User: A tyrosine on one strand marks this site on ribonuclease P protein subunit p20 from Anaeramoeba. The target reads: MNLSNYNFVKRVPVHPKSNKNDIYVCSKNSINSLMKRAIKLFDSGVFQIKIHALGYSINKAIEFALLLQEKYLNNLEVSPTTSSEELFDEYQPIEDGLEPISQTRVNSSIHILITRKKD

The starting nanobody, numbered sequentially rather than by an antibody scheme, reads: QVQLVESGGGSVQAGGSLRLSCVASGDTDDVLSYGWFRQAPGKEREGVAALSLFFDKTYYADSVKGRFTVSLDNAKNTVYLQMNSLKPEDTALYYCAATDELIQDPLNPGEYAYWGQGTQVTVSA

The two are predicted to dock like this:
Amino acid sequence: MNLSNYNFVKRVPVHPKSNKNDIYVCSKNSINSLMKRAIKLFDSGVFQIKIHALGYSINKAIEFALLLQEKYLNNLEVSPTTSSEELFDEYQPIEDGLEPISQTRVNSSIHILITRKKD
Amino acid sequence: QVQLVESGGGSVQAGGSLRLSCVASGDTDDVLSYGWFRQAPGKEREGVAALSLFFDKTYYADSVKGRFTVSLDNAKNTVYLQMNSLKPEDTALYYCAATDELIQDPLNPGEYAYWGQGTQVTVSA
Repeated sequence: MNLSNYNFVKRVPVHPKSNKNDIYVCSKNSINSLMKRAIKLFDSGVFQIKIHALGYSINKAIEFALLLQEKYLNNLEVSPTTSSEELFDEYQPIEDGLEPISQTRVNSSIHILITRKKD
Repeated sequence: QVQLVESGGGSVQAGGSLRLSCVASGDTDDVLSYGWFRQAPGKEREGVAALSLFFDKTYYADSVKGRFTVSLDNAKNTVYLQMNSLKPEDTALYYCAATDELIQDPLNPGEYAYWGQGTQVTVSA
């Protein structure tokens, strides 16, 4: 397949609608900012949060969850699940007369449910 | 809270190019998506281009595909819209937008929480 005449364009995967208790980890956000967000949610009375990460961000999400558990003196229930996400990539033509090319790839994900323990 | 300031608008003849800039400040580490939107007089605000940091993807309206490119300089917290091969129908007030929530429709203005003041782009025939 000759892609020299194409721009790579990734498509949005199908995903559930997010809510305020979902924290999405990406390369841009720092663990410090993620910690601040989680602490703010718990301080507001939120009982349960879910941490999401894809591919390269999975390691950061795990580190984030472990640091949260340390901060709360292990008084958090941590329930990780892993999954595979289908990502739909599109190669947009640079030149007129070429058709777009669509490809599917699979990327690893982690979803970490964190629940405050009751006394 | 995220503040957005656009610049780079102006007047250009059809076929020309412009590059818009949007400097983000405040809680920028929380941002999951940036978008560019435009509004012509008497029309609704429409999505032009967007960038998702979680999915690592860019999105374009059909009317601008192949002509416009959105990008992010993470070190400068600056989002760019490179506009090539401009047409008179691209004339509009262009807005930068951001959200700290995961978006389902990246070109839907209703999904974005933070907005800039807009920068005018005028393309003459």

What lies around that tyrosine?

Advisor: Target Tyr24 sits near His52, Ala53 and Leu54, beside loops carrying His15 and Lys28. Every structure and binding outcome here is computed, not measured.

User: The first mutant changes binder leucine 32 to phenylalanine, phenylalanine 54 to serine, leucine 102 to proline and proline 106 to valine. The first three touch target Tyr24, the last Val12. Good idea or bad?

Advisor: Bad; predicted binding drops sharply, and no reliable pose emerges. Disturbing the cover over Tyr24 may be responsible.

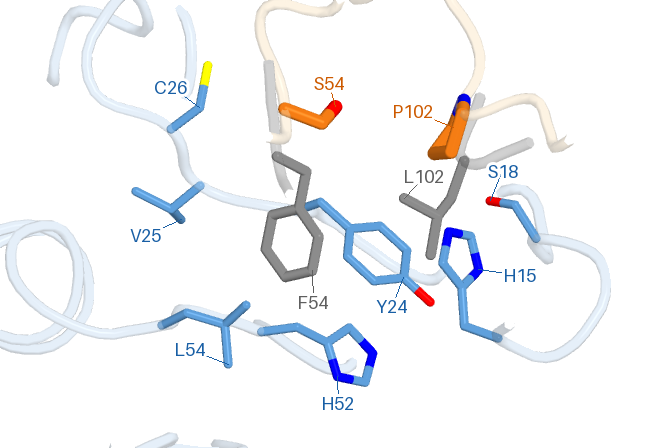
Phenylalanine 54 to serine and leucine 102 to proline near target Tyr24 and His15, with old side chains gray, new ones orange and target residues blue. Each close-up shows one of several predicted models, with close polar atoms joined by dashes; the text follows the consensus of the predictions, so the two can differ.

User: Take threonine 28 to glutamate, phenylalanine 54 to leucine, phenylalanine 55 to asparagine and proline 106 to aspartate. Thr28 grazes target Lys28; Phe55 lies against target Pro13, His15 and Leu54. Is this a poorer binder than the parent?

Advisor: Yes, far poorer in prediction, with placement uncertain. Losing both CDR2 rings plausibly removes too much nonpolar surface.

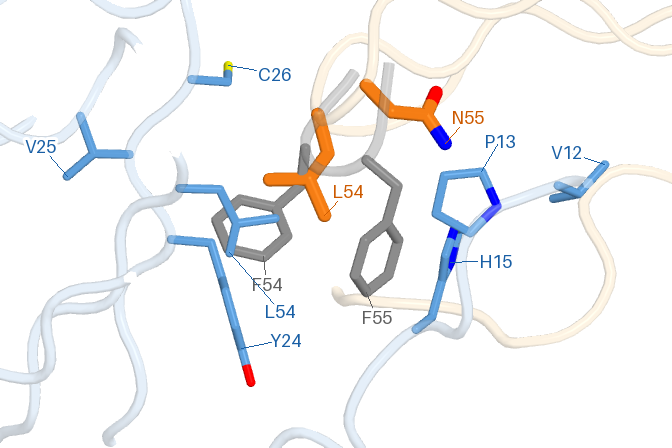
Phenylalanine 54 to leucine and phenylalanine 55 to asparagine near target Tyr24 and Pro13.

User: Suppose CDR1 takes threonine 28 to asparagine and leucine 32 to methionine, at target Lys28 and Tyr24 respectively. What happens?

Advisor: Binding is predicted to weaken. Without a dependable pose, the cause stays unclear.

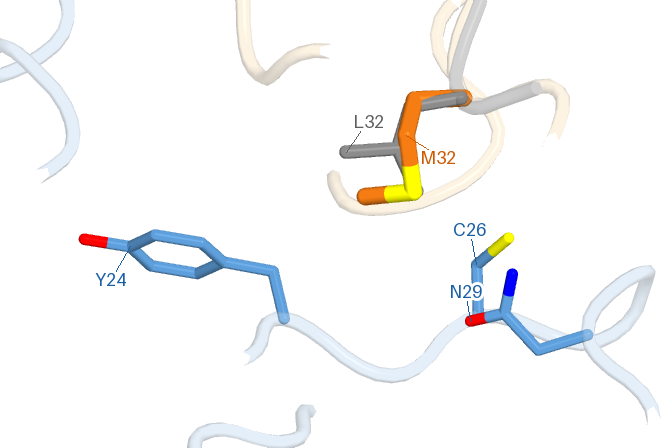
Leucine 32 to methionine near target Tyr24 and Cys26.

User: Tyr34 brushes target Lys28, while Phe54 meets target Tyr24, His52, Ala53 and Leu54. Tighter or looser after tyrosine 34 to aspartate and phenylalanine 54 to methionine?

Advisor: Much looser, as modelled, with no trustworthy pose. Methionine may replace a flat ring poorly, though the aspartate could contribute.

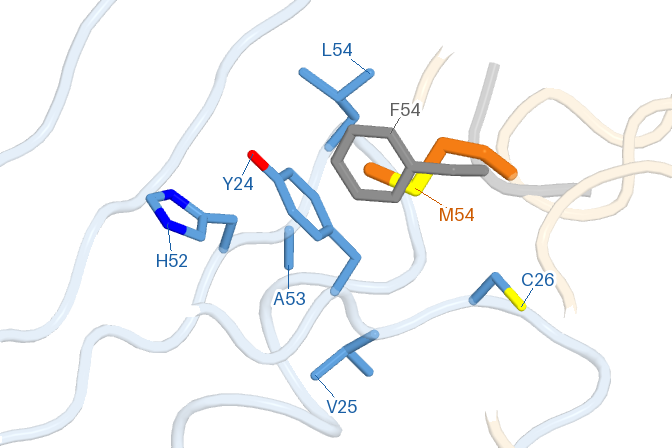
Phenylalanine 54 to methionine near target Tyr24 and His52.

User: What would you expect from tyrosine 34 to arginine alone, at that glancing contact?

Advisor: Essentially no change in predicted binding. Arg34 finds no lasting partner, suggesting a peripheral position. Binder Lys57 ends up near the like charges of target Lys10 and Arg105.

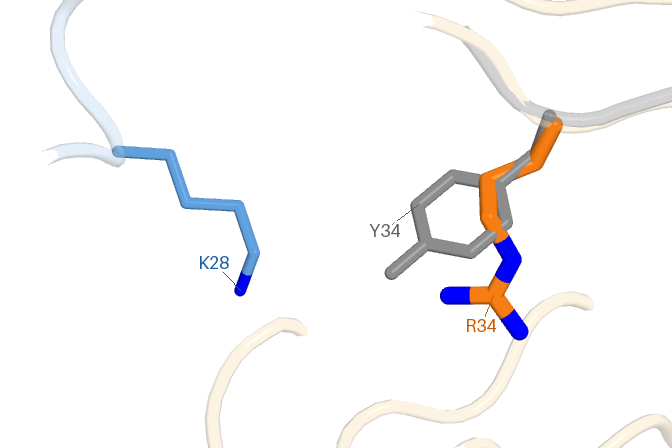
Tyrosine 34 to arginine near target Lys28.

User: Asp100 in CDR3 only skims target Arg37. Which way does binding move with aspartate 100 to lysine?

Advisor: Upward, in the prediction, making this the parent. Lys100 holds no stable contact, and framework Lys65 now touches target Gln92. The contacts don't really explain the gain.

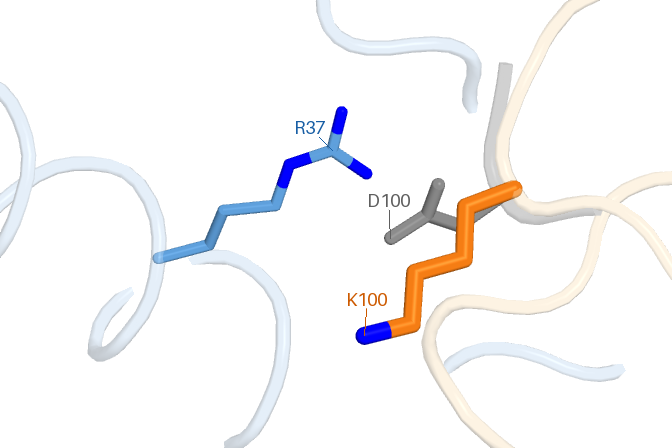
Aspartate 100 to lysine near target Arg37.

User: Lys57 rests on target Lys10 and hydrogen-bonds to Arg11's backbone; Glu101 grazes target Ser18. Are lysine 57 to serine and glutamate 101 to tyrosine a good idea?

Advisor: Yes; predicted affinity rises greatly, and both carry forward. Ser57 still touches Lys10, Tyr101 covers target Ser18 and Asn19, and CDR1's backbone gains hydrogen bonds to target Lys28 and Asn29. Relieved charge repulsion and added packing could both help.

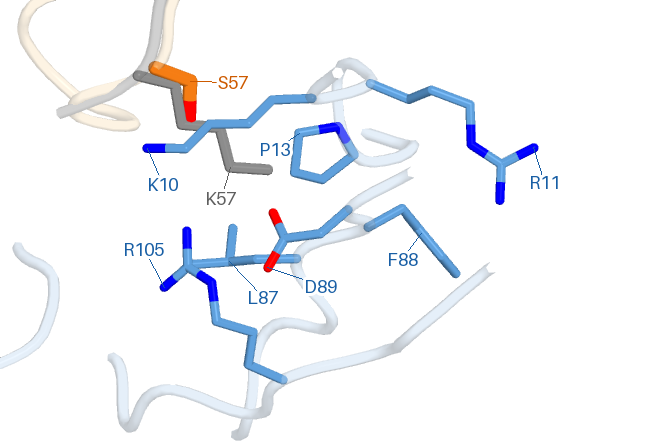
Lysine 57 to serine near target Lys10, Arg11 and Arg105.

User: Next come threonine 28 to tyrosine, phenylalanine 55 to tryptophan, tyrosine 59 to asparagine and proline 106 to leucine. The old residues respectively touch target Lys28; Pro13, His15 and Leu54; Lys10 through Val12; and Val12. A poorer binder?

Advisor: No, a better one by prediction, and the new parent. Trp55 additionally reaches target Leu87. Tyr28 and Leu106 keep their predecessors' contacts, while Asn59 lets go. Binder Asp56 gains a salt bridge to Lys10, and Ser57 hydrogen-bonds to the Lys10 and Arg11 backbone. The larger ring may help, but no substitution is isolated.

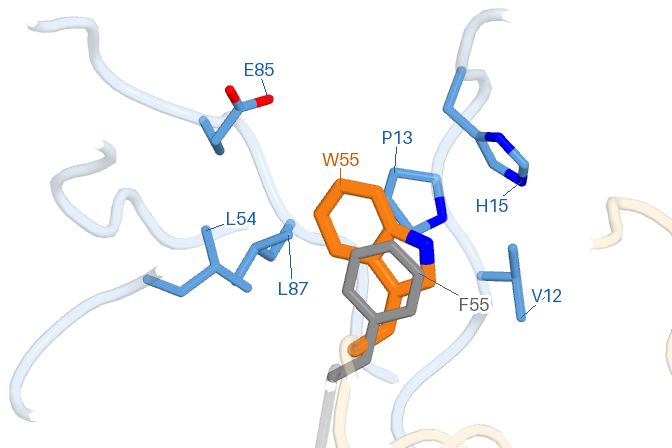
Phenylalanine 55 to tryptophan near target Pro13, His15, Leu54 and Leu87.

User: Suppose tryptophan 55 to methionine replaces that ring over target Pro13, His15, Leu54 and Leu87?

Advisor: Predicted binding weakens greatly. Met55 retains only His15, suggesting a slender chain cannot span this patch.

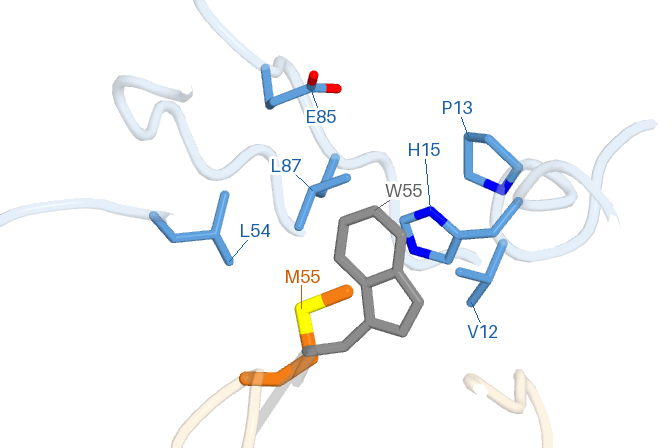
Tryptophan 55 to methionine near target His15 and Leu87.

User: Ser52 grazes target Val12, Asp56 pairs with Lys10, Tyr101 touches Asn19, and Leu102 meets His15, Ser18 and Tyr24. Tighter or looser after serine 52 to threonine, aspartate 56 to glutamate, tyrosine 101 to isoleucine and leucine 102 to threonine?

Advisor: Neither, as computed, so the parent stays. Glu56 trades the salt bridge for a hydrogen bond to target Tyr56, and Ile101 scarcely makes contact. Thr102 keeps its packing and adds hydrogen bonds to Ser18, perhaps offsetting those losses.

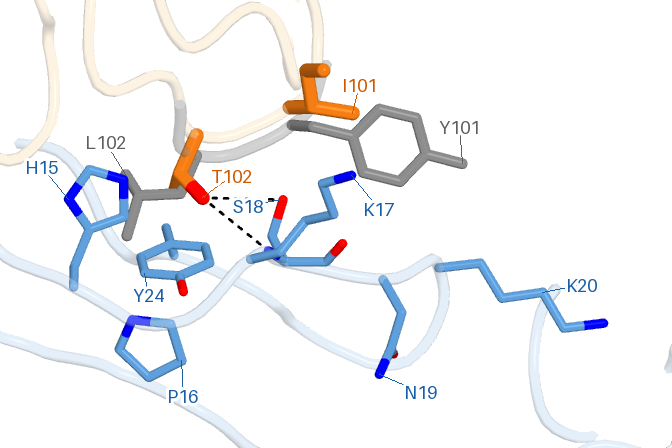
Leucine 102 to threonine and tyrosine 101 to isoleucine near target Ser18 and Asn19.

User: Phe54 now touches target Tyr24, Cys26, His52, Ala53 and Leu54. What do you expect from phenylalanine 54 to asparagine?

Advisor: A large predicted loss. Asn54 keeps only Tyr24, probably being too small and polar to fill this pocket.

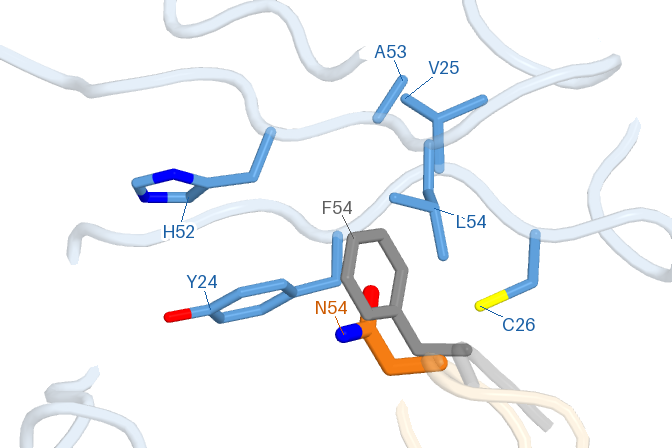
Phenylalanine 54 to asparagine near target Tyr24, Cys26 and Leu54.

User: Which direction with phenylalanine 54 to leucine, in that pocket, plus serine 57 to valine, where the serine bonds to the target's Lys10 and Arg11 backbone?

Advisor: Steeply downward, in the model. Binder Leu54 reaches only target Tyr24 and Leu54. Val57 still packs but, lacking a hydroxyl, loses those hydrogen bonds. Either loss could matter.

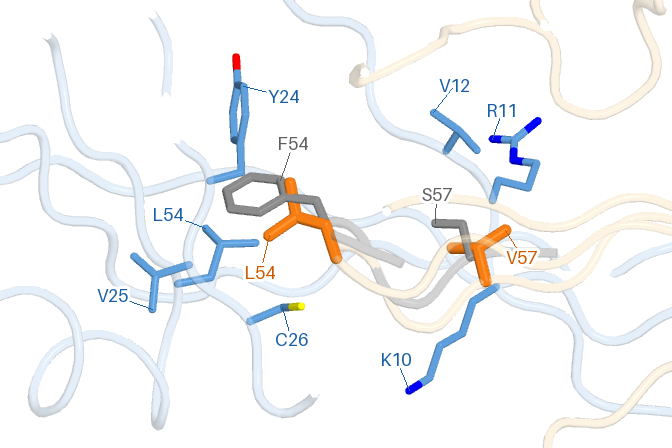
Phenylalanine 54 to leucine and serine 57 to valine near target Tyr24, Lys10 and Arg11.

User: Consider aspartate 29 to serine, tyrosine 34 to proline, tryptophan 55 to tyrosine and leucine 102 to glutamine. Asp29 bonds to target Lys28, Asn29, Ser33 and Arg37, Tyr34 is free, and the others flank target His15. Good idea or bad?

Advisor: Bad; predicted binding falls steeply. Tyr55 and Gln102 preserve their contacts, but Ser29 loses its hydrogen bonds and the Arg37 salt bridge. That loss, or proline distorting CDR1, may explain it.

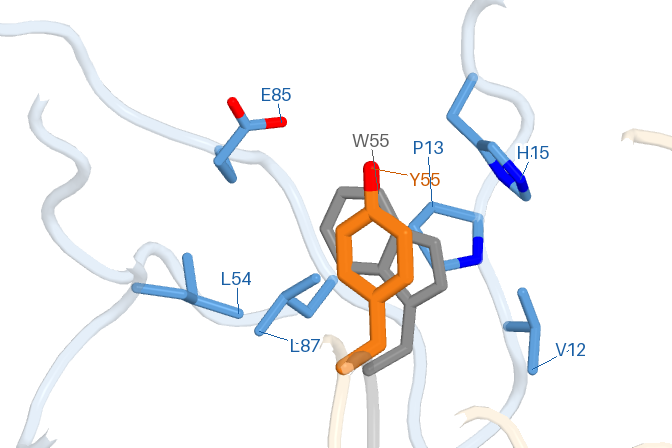
Tryptophan 55 to tyrosine near target Pro13, His15 and Leu87.

User: Ile103's backbone bonds to target His15. Do aspartate 29 to tyrosine, phenylalanine 54 to valine, serine 57 to tryptophan and isoleucine 103 to asparagine, disturbing that and three contacts just described, give a poorer binder?

Advisor: Yes, far poorer in prediction, without a credible pose. Several anchors change together, so blame cannot be assigned.

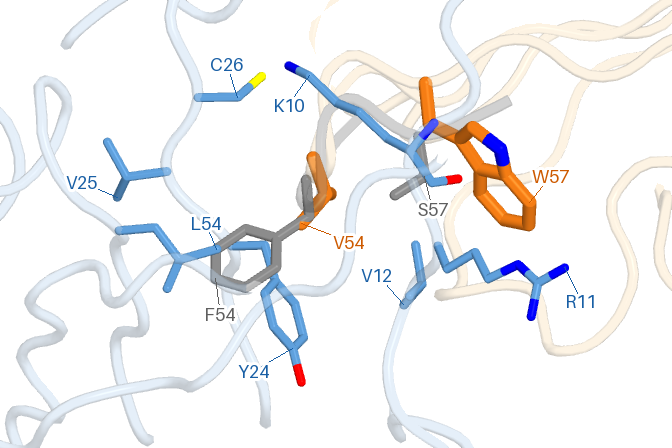
Phenylalanine 54 to valine and serine 57 to tryptophan near target Tyr24 and Lys10.

User: Suppose leucine 32 to glutamate is introduced, where the leucine leans on target Tyr24?

Advisor: Binding is expected to weaken. Glu32 loses that contact, probably because a carboxylate prefers water to an aromatic ring.

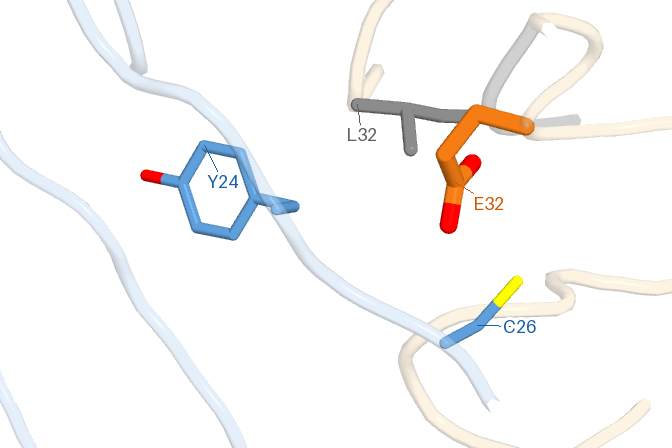
Leucine 32 to glutamate near target Tyr24 and Cys26.

User: Asp29 pairs with target Arg37; Leu102 covers target His15 and Tyr24. Tighter or looser after aspartate 29 to glutamate and leucine 102 to lysine?

Advisor: Much looser, by prediction. Lys102 keeps the packing, but Glu29 bonds only to target Ser30, and CDR1's backbone bonds to target Lys28 vanish. The longer acid may misalign the loop, though lysine's charge could also hurt.

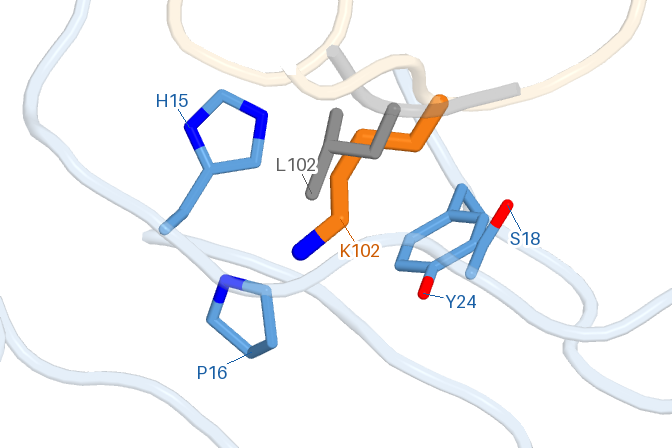
Leucine 102 to lysine near target His15, Ser18 and Tyr24.

User: Which design comes out best?

Advisor: The parent carrying Tyr28, Trp55, Ser57, Asn59, Lys100, Tyr101 and Leu106, with a confidently modelled interface and far better predicted binding than the start: QVQLVESGGGSVQAGGSLRLSCVASGDYDDVLSYGWFRQAPGKEREGVAALSLFWDSTNYADSVKGRFTVSLDNAKNTVYLQMNSLKPEDTALYYCAATKYLIQDLLNPGEYAYWGQGTQVTVSA

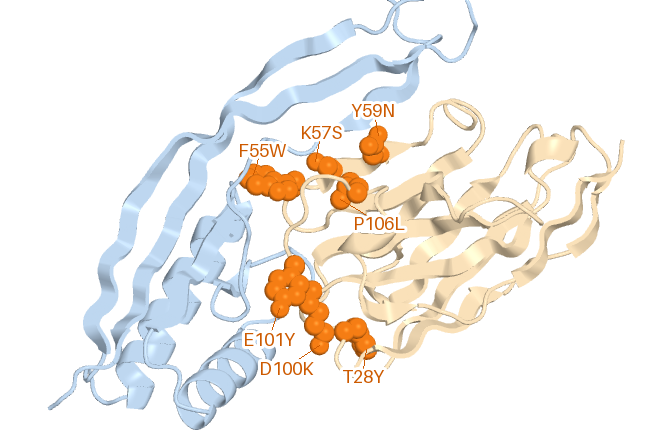
The final complex, target pale blue and binder pale orange, with side chains differing from the start as orange spheres.

User: So what does this target want?

Advisor: The predictions favor two aromatic anchors in CDR2: Phe54 in the pocket beside target Tyr24, and Trp55 spanning target Pro13 to Leu87. Nonpolar Leu32 adds cover over Tyr24. With less certainty, since they change only alongside other substitutions, they favor Asp29 facing target Arg37 and a small hydroxyl at binder position 57 beside target Lys10. CDR3 holds target His15 and Ser18 partly through its backbone, and threonine appears tolerable at binder position 102. In the binder, avoid nonaromatic residues at 54 or 55, an acid at 32, and probably any change to Asp29.